A tyrosine, near a phenylalanine from another helix, gave the site on this bacterial plasmid stabilization protein a distinctive aromatic corner. The binder was an 84-residue miniprotein.

Target: MKSVPIMAYRVDLTERAARDLTRLYQTINAADSTLARAWFNGLETVILSLDEHPARGAAVPEDDTLRQLLHGRKGHRYRIIYAIDETNRVVTVLHIRHGSRDAFMPDEPA

Starting design: ELKVFSKEEAKILAERAEKLVKFFGEVPPDEPEVIKKRLLFGGYVKKMIENIEKGIATQEQLRILDKYVNSGEAFAEKLKKEAQ

A model of the two together, with the target as the first chain:
């Protein structure tokens, strides 16, 4: 017997995060590419997965009050940066950012 | 003061919500409000629909869902008019 917890978190987006996602949809040409659209749908699924166990995300190194999840393959990963409001049971996604180029270039062979 | 939803009213509300889940899942996420609706309906609302189907939705949850569905239907109508 499966049951969705009544106390699941609501996942909200800031205006900035919503704009980040709109821009990404356009940048990867998801309107005209089935593969890009599937990748974007996968990103949305990862964002929605924050409704359960949102504390599983790693602390953001620059600000330990924030957490992040990653989506995408090595070299083309995006950070889903979010805050958890435990009192109101809301996860707010603040940014969607491409992974660090510095982390990619210094340590990865060409 | 506070609406009380019967089981039949909750089922109808879930059916309305399910139509919005499908509708927003099909709208291209090419503006911020659309993305917000896609995620609200594809996530939290979809799980509330499941709670109704399992008979475990609370009256407070049904009142909240009613607000999301009313707002969602209004926005969907706006999008349909813009497409005409």
């Amino acid at each position: 017997m499966k049951s969705v917890p009544i106390m699941a978190y609501r996942v909200d987006l800031t205006e900035r995060a919503a704009r980040d996602l709109t821009r990404l949809y356009q940048t990867i040409n998801a309107a005209d590419s089935t593969l890009a659209r599937a990748w974007f749908n996968g990103l949305e699924t990862v964002i929605l997965s924050l409704d359960e166990h949102p504390a599983r995300g790693a602390a953001v190194p620059e600000d330990d009050t924030l957490r992040q999840l990653l989506h995408g393959r090595k070299g083309h990963r995006y950070r889903i940066i979010y805050a958890i409001d435990e009192t109101n049971r809301v996860v707010t996604v603040l940014h969607i950012r491409h992974g660090s180029r510095d982390a990619f270039m210094p340590d990865e062979p060409a | 003061e506070l609406k009380v939803f019967s089981k039949e009213e909750a089922k109808i509300l879930a059916e309305r919500a399910e139509k919005l889940v499908k509708f927003f899942g099909e709208v291209p996420p090419d503006e911020p409000e659309v993305i917000k609706k896609r995620l609200l309906f594809g996530g939290y609302v979809k799980k509330m629909i499941e709670n109704i189907e399992k008979g475990i939705a609370t009256q407070e949850q049904l009142r909240i869902l009613d607000k999301y569905v009313n707002s969602g239907e209004a926005f969907a109508e706006k999008l349909k008019k813009e497409a005409q």

All structures and binding outcomes here came from computational prediction, not measurement.

At the start, binder P29 lay against that aromatic pair, target Y25 and F40. Along the binder's second helix, P32 met target A18 and R19, I35 met L21 and T22, and L39 met L13, E44 and L48. Binder Y44 rested on target R10, while binder K36, R38 and K47 formed salt bridges to target E15, E44 and D51/E52, respectively. This was the first working design, the reference for each variant until one replaced it.

## Variant 1

P28→W/G43→Y/Q61→L ranked far lower. The tryptophan reached target Y25 and A31, and the tyrosine met M7 and hydrogen-bonded to D51, but binder K47 lost its salt bridges. A large ring replacing glycine may have disturbed the helix's seating. Position 61 made no lasting contact.

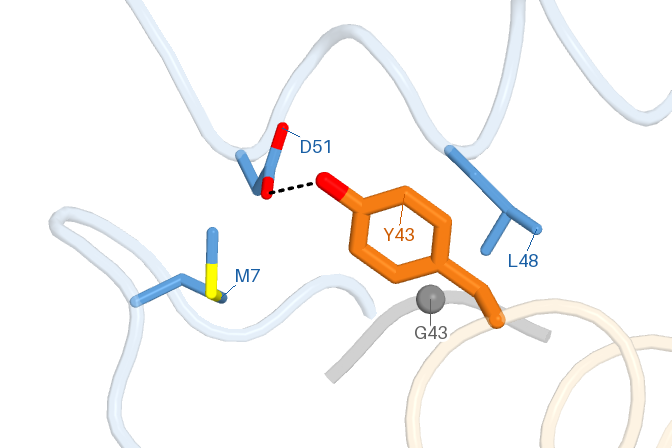
G43→Y near target M7, L48 and D51, with the old side chain gray, the new one orange and target residues blue. In every panel, a dashed line is a polar contact in that particular model; only those that persist from model to model count as bonds in the text.

## Variant 2

Predicted binding was essentially unchanged with P29→A/K47→R/E50→K. Alanine still lay against target Y25 and F40, and arginine kept the bridges to D51 and E52 while adding A8. Both preserved the basic chemistry, and position 50 stayed off the interface.

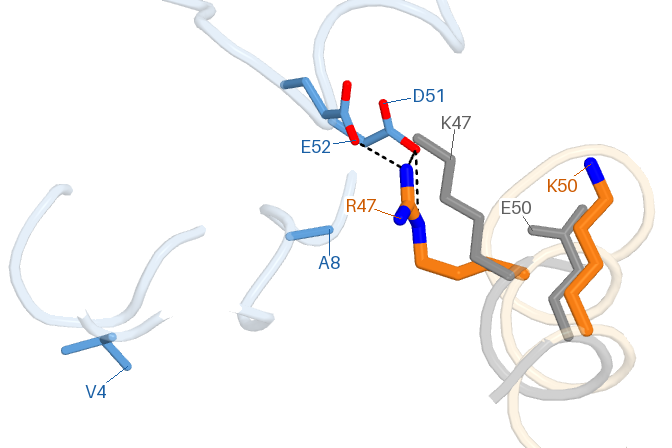
K47→R/E50→K with target V4, A8, D51 and E52.

## Variant 3

With P28→M/E31→N/G43→Y, predicted binding was much weaker. Methionine settled on target Y25 and tyrosine on L48, but the pose shifted, separating binder Y44 from target R10 and binder K47 from target E52. Tyrosine at 43 was again a suspect, though both variants carrying it also enlarged position 28.

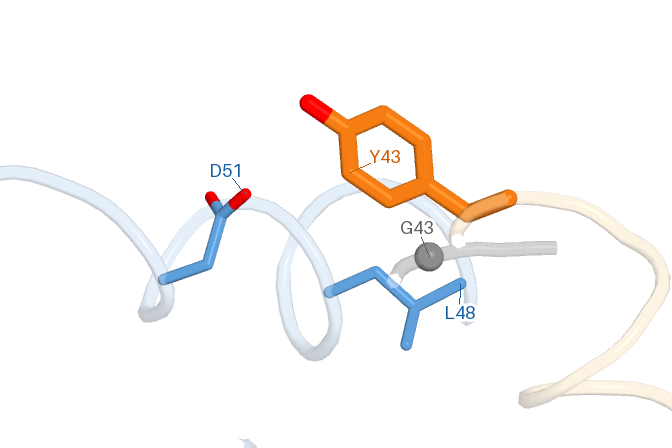
G43→Y beside target L48 and D51.

## Variant 4

R38→Y/I56→R fell far down the ranking. Tyrosine could lean on target E44 but could not replace arginine's salt bridge, while position 56 only grazed V4 either way. The lost charge pair was the likelier cause.

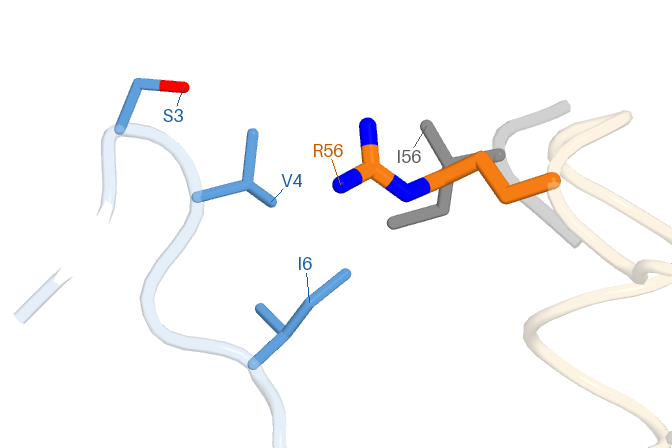
I56→R near target S3, V4 and I6.

## Variant 5

D30→L/N51→W ranked higher and became the working design. Aspartate had only brushed the target, whereas leucine packed against Y25 and Q26. Tryptophan brought the previously idle position 51 onto target A8, and binder I35 gained L13, A18 and F40. Extra nonpolar burial plausibly helped, though neither mutation was tested alone.

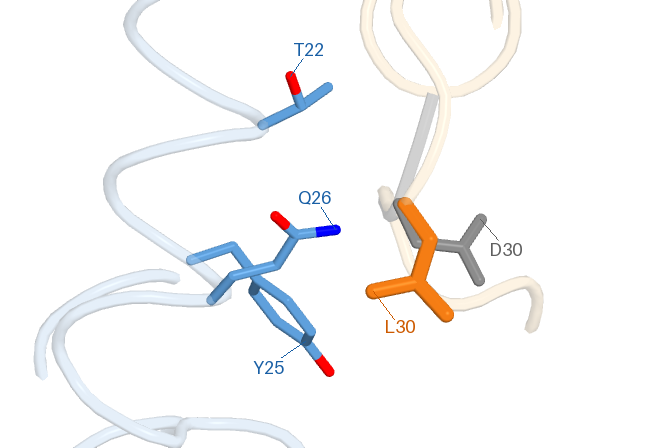
D30→L with target T22, Y25 and Q26.

## Variant 6

Predicted binding weakened with E31→S/P32→I/Y68→H. Isoleucine kept target A18 and R19 but traded T22 for E15, and binder K36 lost both its E15 bridge and its contact with A18. A β-branched residue at the helix's start may have unsettled that turn. Positions 31 and 68 had little contact to lose.

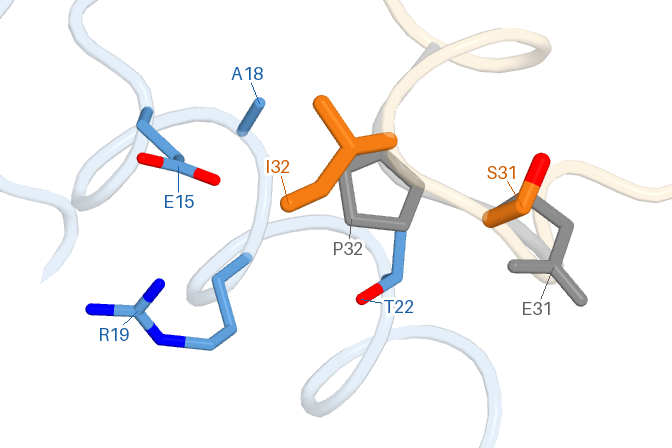
E31→S/P32→I near target E15, A18, R19 and T22.

## Variant 7

P28→S/G42→A/Y68→D ranked about level with the working design. Serine still touched target Y25, and alanine, like glycine, only skimmed L48. Aspartate formed a salt bridge with target R10, without net benefit, perhaps because exposed ion pairs compete with water.

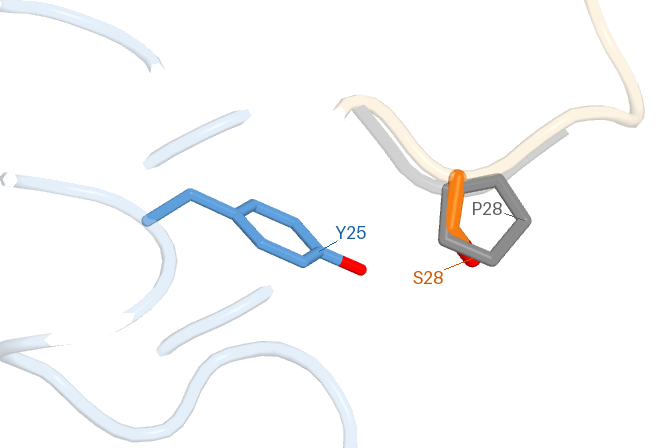
P28→S beside target Y25.

## Variant 8

A large drop in rank followed L39→I/Y44→K/Q61→E. Isoleucine, branching closer to the backbone than leucine, no longer reached target L13. Lysine gave up the tyrosine's packing on Y9 and R10, where a positive charge would be a poor partner. Either loss could have been responsible.

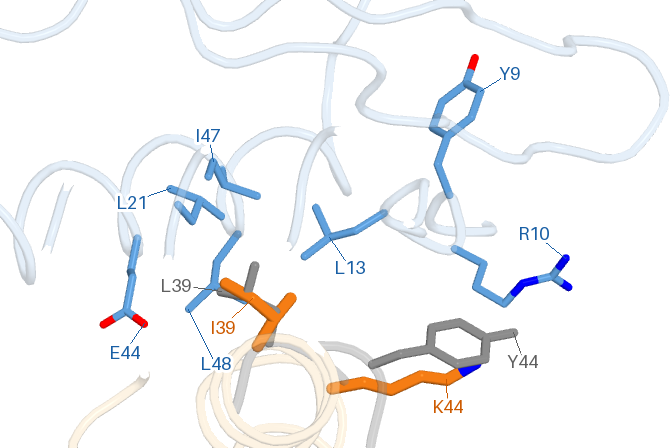
L39→I/Y44→K among target Y9, R10, L13, L21, E44, I47 and L48.

## Variant 9

L30→N/G42→A/W51→H left predicted binding about the same. Asparagine loosened the contact with target Y25 and Q26, while histidine left A8 for P5 and hydrogen-bonded to its backbone. Gain and loss may have cancelled, but evidently neither leucine nor tryptophan was indispensable.

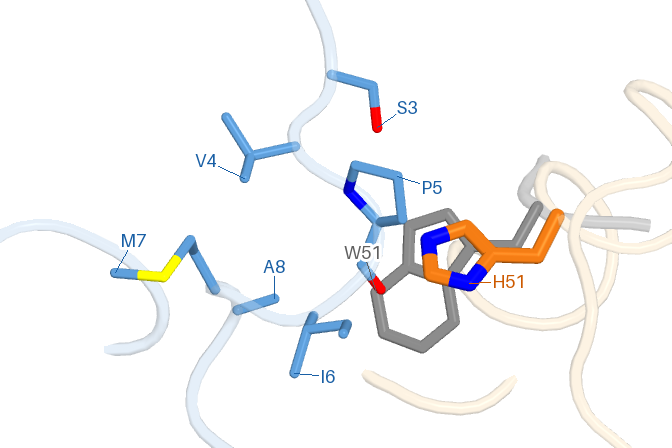
W51→H along target residues S3 to A8.

## Variant 10

P28→W/I35→W/K47→H ranked much lower. W35 retained most of isoleucine's partners and hydrogen-bonded to target T22, but binder P29 and L30 came away from Y25, suggesting that added bulk had pried the loop off. Histidine also reduced the salt bridges with target D51 and E52 to hydrogen bonding with D51.

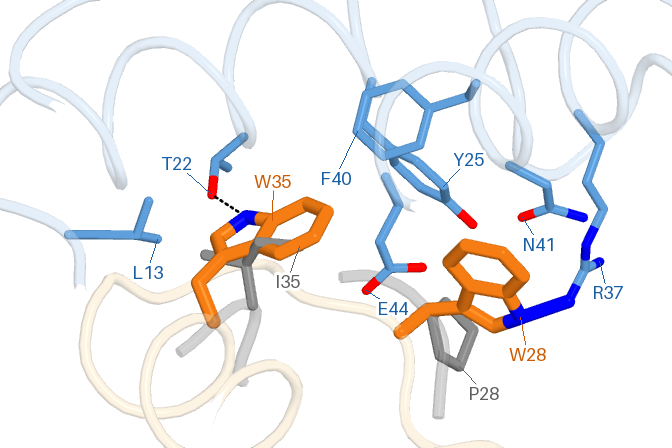
P28→W/I35→W near target L13, T22, Y25, F40 and E44.

## Variant 11

Predicted binding grew stronger with P32→E/M48→L/W51→R, which became the working design. Glutamate kept the packing on target A18 and R19 and added a salt bridge to R19, despite lying near the like-charged E15. Binder L48, R51 and Y44 all gained contact with target M7; R51 also hydrogen-bonded to the P5 backbone, and binder I56 settled on V4. Both ends of the helix thus acquired new contacts, and the credit could not be divided.

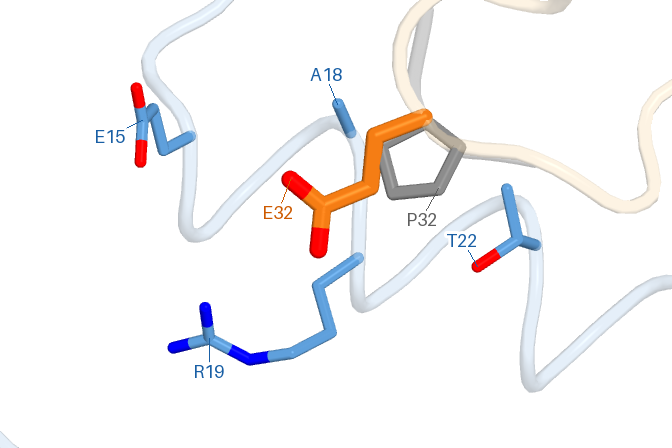
P32→E with target E15, A18, R19 and T22.

## Variant 12

K7→P/G25→A/I64→E made no appreciable difference to the ranking. Positions 7 and 25 stayed clear of the target. Glutamate bridged to target R10, but, as with aspartate at 68, pairing with that arginine brought no evident gain.

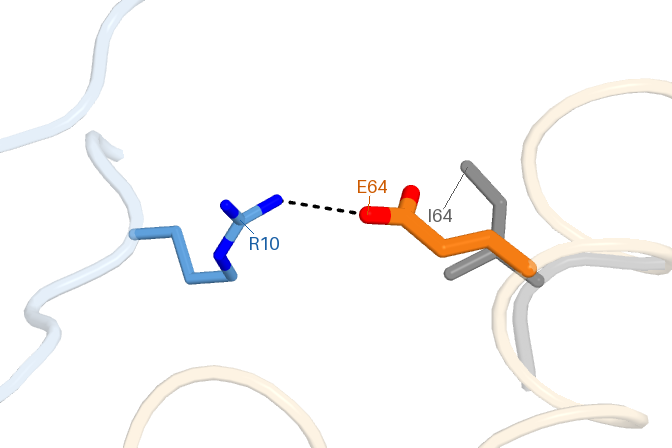
I64→E beside target R10.

## Variant 13

P29→S/G43→P ranked far lower. No reliable pose emerged, so the new contacts could not be read. Proline at 43 probably distorted the interface helix, and serine may have suited target Y25 and F40 less well than proline or alanine.

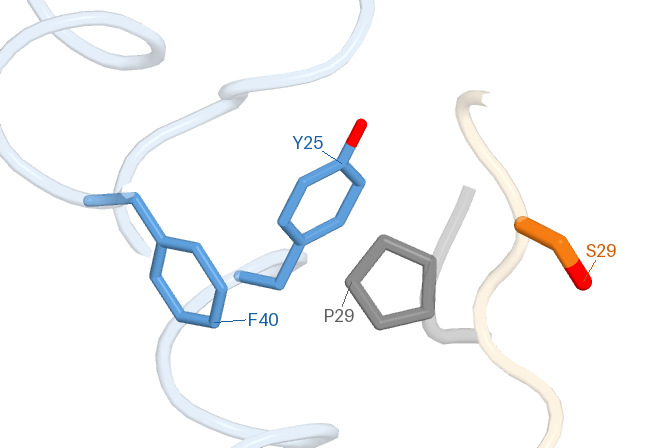
P29→S near target Y25 and F40.

## Variant 14

E32→F/L39→F/R51→Y gave much weaker predicted binding. The rings removed the salt bridge to target R19 and the hydrogen bond to P5. F39 reached additional target residues, L21 and I47, but binder I35 lost T22, F40 and E44, as though its larger neighbour had displaced it.

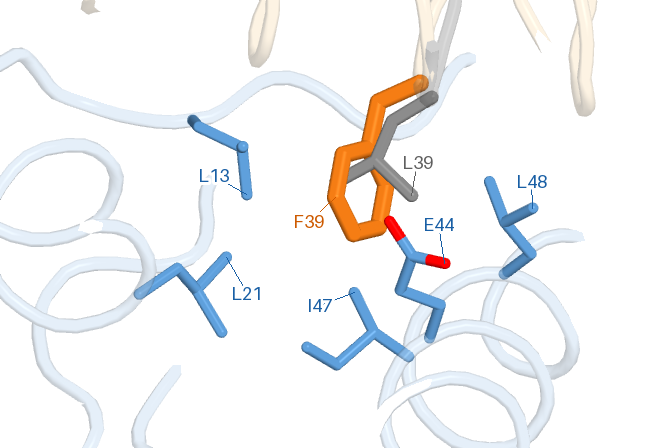
L39→F among target L13, L21, E44, I47 and L48.

## Variant 15

Q61→V/Y68→E ranked lower. Before and after, these positions merely brushed target M7 and R10, respectively. Binder Y44 lost target Y9 and binder I56 lost V4, hinting at an indirect effect, but the mutated residues' own contacts did not explain the result.

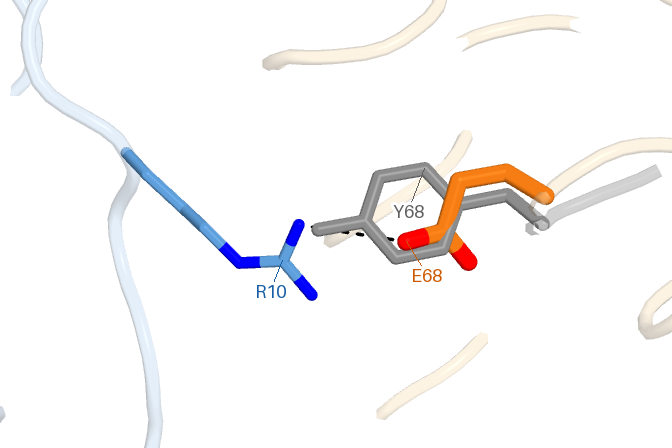
Y68→E near target R10.

## Variant 16

For I35→R/R38→K/Q61→L, predicted binding was far weaker, and the binder could not be placed with confidence. Isoleucine had filled a largely nonpolar patch including target L13, A18, L21 and F40. Burying a charge there seemed more damaging than the conservative swap opposite target E44.

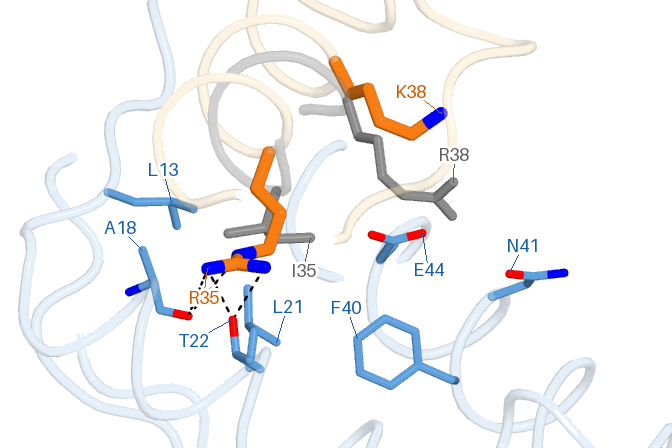
I35→R/R38→K near target L13, A18, L21, F40 and E44.

## Variant 17

The ranking dropped with Y44→F/K47→Y/R51→Y. Phenylalanine kept target R10 but lost M7 and Y9. Y47 exchanged the salt bridge with target D51 for a hydrogen bond and packing, while Y51 left P5 and M7 for V4. Rings apparently compensated poorly for the lost polar interactions.

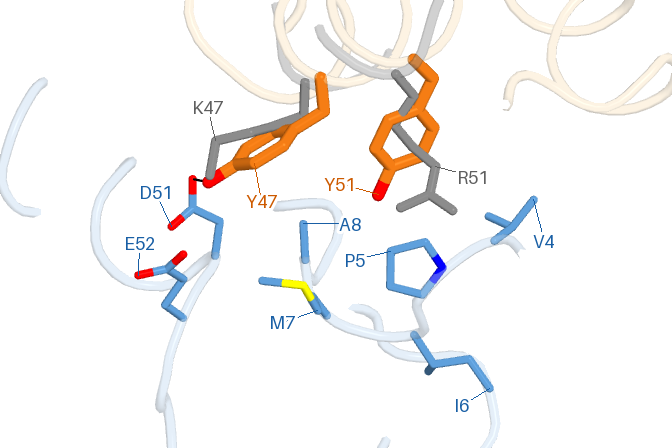
K47→Y/R51→Y with target V4 to A8, D51 and E52.

## Variant 18

P29→T/E32→I/R51→L ranked far below the working design. Threonine lost target F40, and binder P28 and L30 left Y25. Isoleucine and leucine retained packing but could make neither the salt bridge to target R19 nor the hydrogen bond to P5, so several losses probably added up.

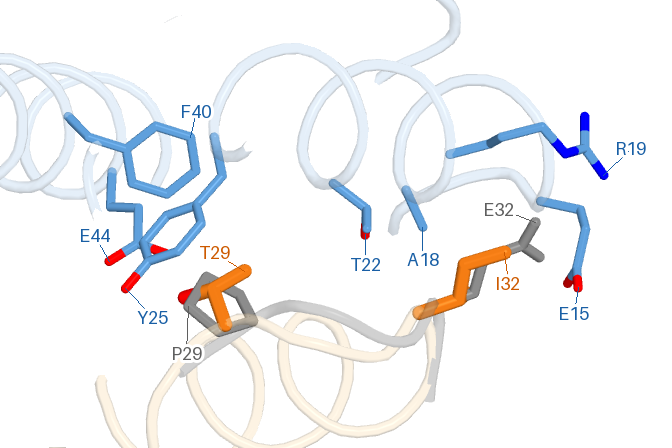
P29→T/E32→I near target A18, R19, Y25 and F40.

## Variant 19

Predicted binding was weaker for K36→R/R38→N. Arginine left target A18 and hydrogen-bonded to the backbone of L13 and T14, while asparagine offered E44 only a neutral hydrogen bond. Binder I35 also lost target L13 and A18. As in variant 4, the decline accompanied loss of the E44 salt bridge.

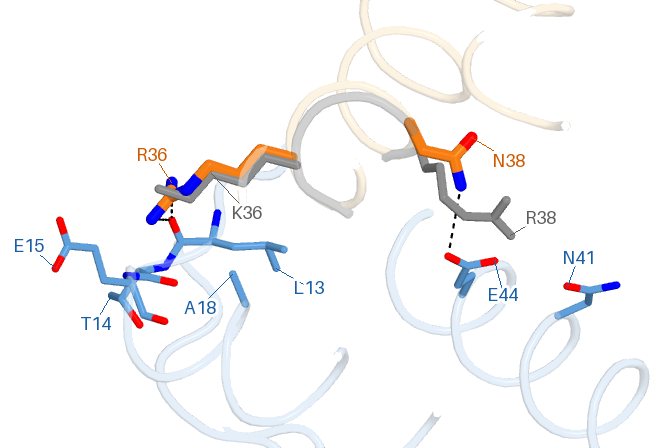
K36→R/R38→N with target L13, T14, E15, A18 and E44.

## The final design

Variant 11 was the best overall, carrying D30→L/P32→E/M48→L/N51→R relative to the start. It ranked far higher than the starting design, with a confidently predicted interface.

Final design: ELKVFSKEEAKILAERAEKLVKFFGEVPPLEEEVIKKRLLFGGYVKKLIERIEKGIATQEQLRILDKYVNSGEAFAEKLKKEAQ

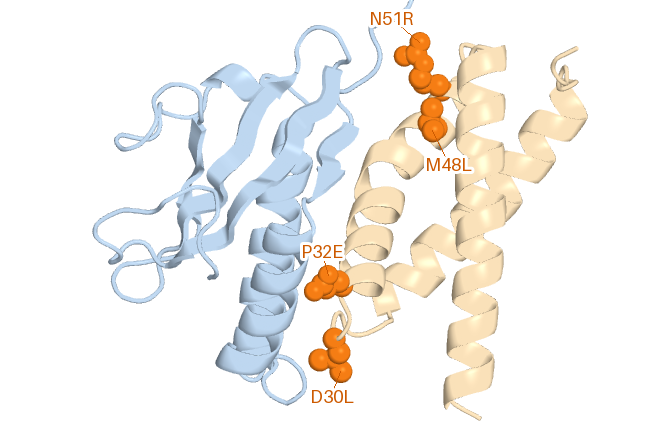
The final complex, with the target pale blue, the binder pale orange and side chains that differ from the start as orange spheres.

## What the target wants

Although mutations always came in groups, the predictions favored a consistent pattern. At the centre, binder I35 and L39 supplied medium-sized aliphatic side chains for the surface around target L13, L21, F40 and L48. Target Y25 and F40 suited proline or alanine at binder 29, with leucine alongside at 30.

Around that core, the predictions favored complementary charges: binder E32 for target R19, R38 for target E44, and lysine or arginine at 47 for target D51. Near the target's N-terminus, they favored binder Y44 on M7, Y9 and R10, binder L48 on M7, and a hydrogen-bond donor such as R51 for the P5 backbone.

The changes to avoid were those seen in lower-ranked variants: bulk or charge at 35, a ring or β-branch at 39, tyrosine or proline replacing G43, large residues at 28, and neutral replacements at 38 or 47. Extra salt bridges to target R10 brought no predicted gain, and new contacts often failed to make up for disturbing existing ones.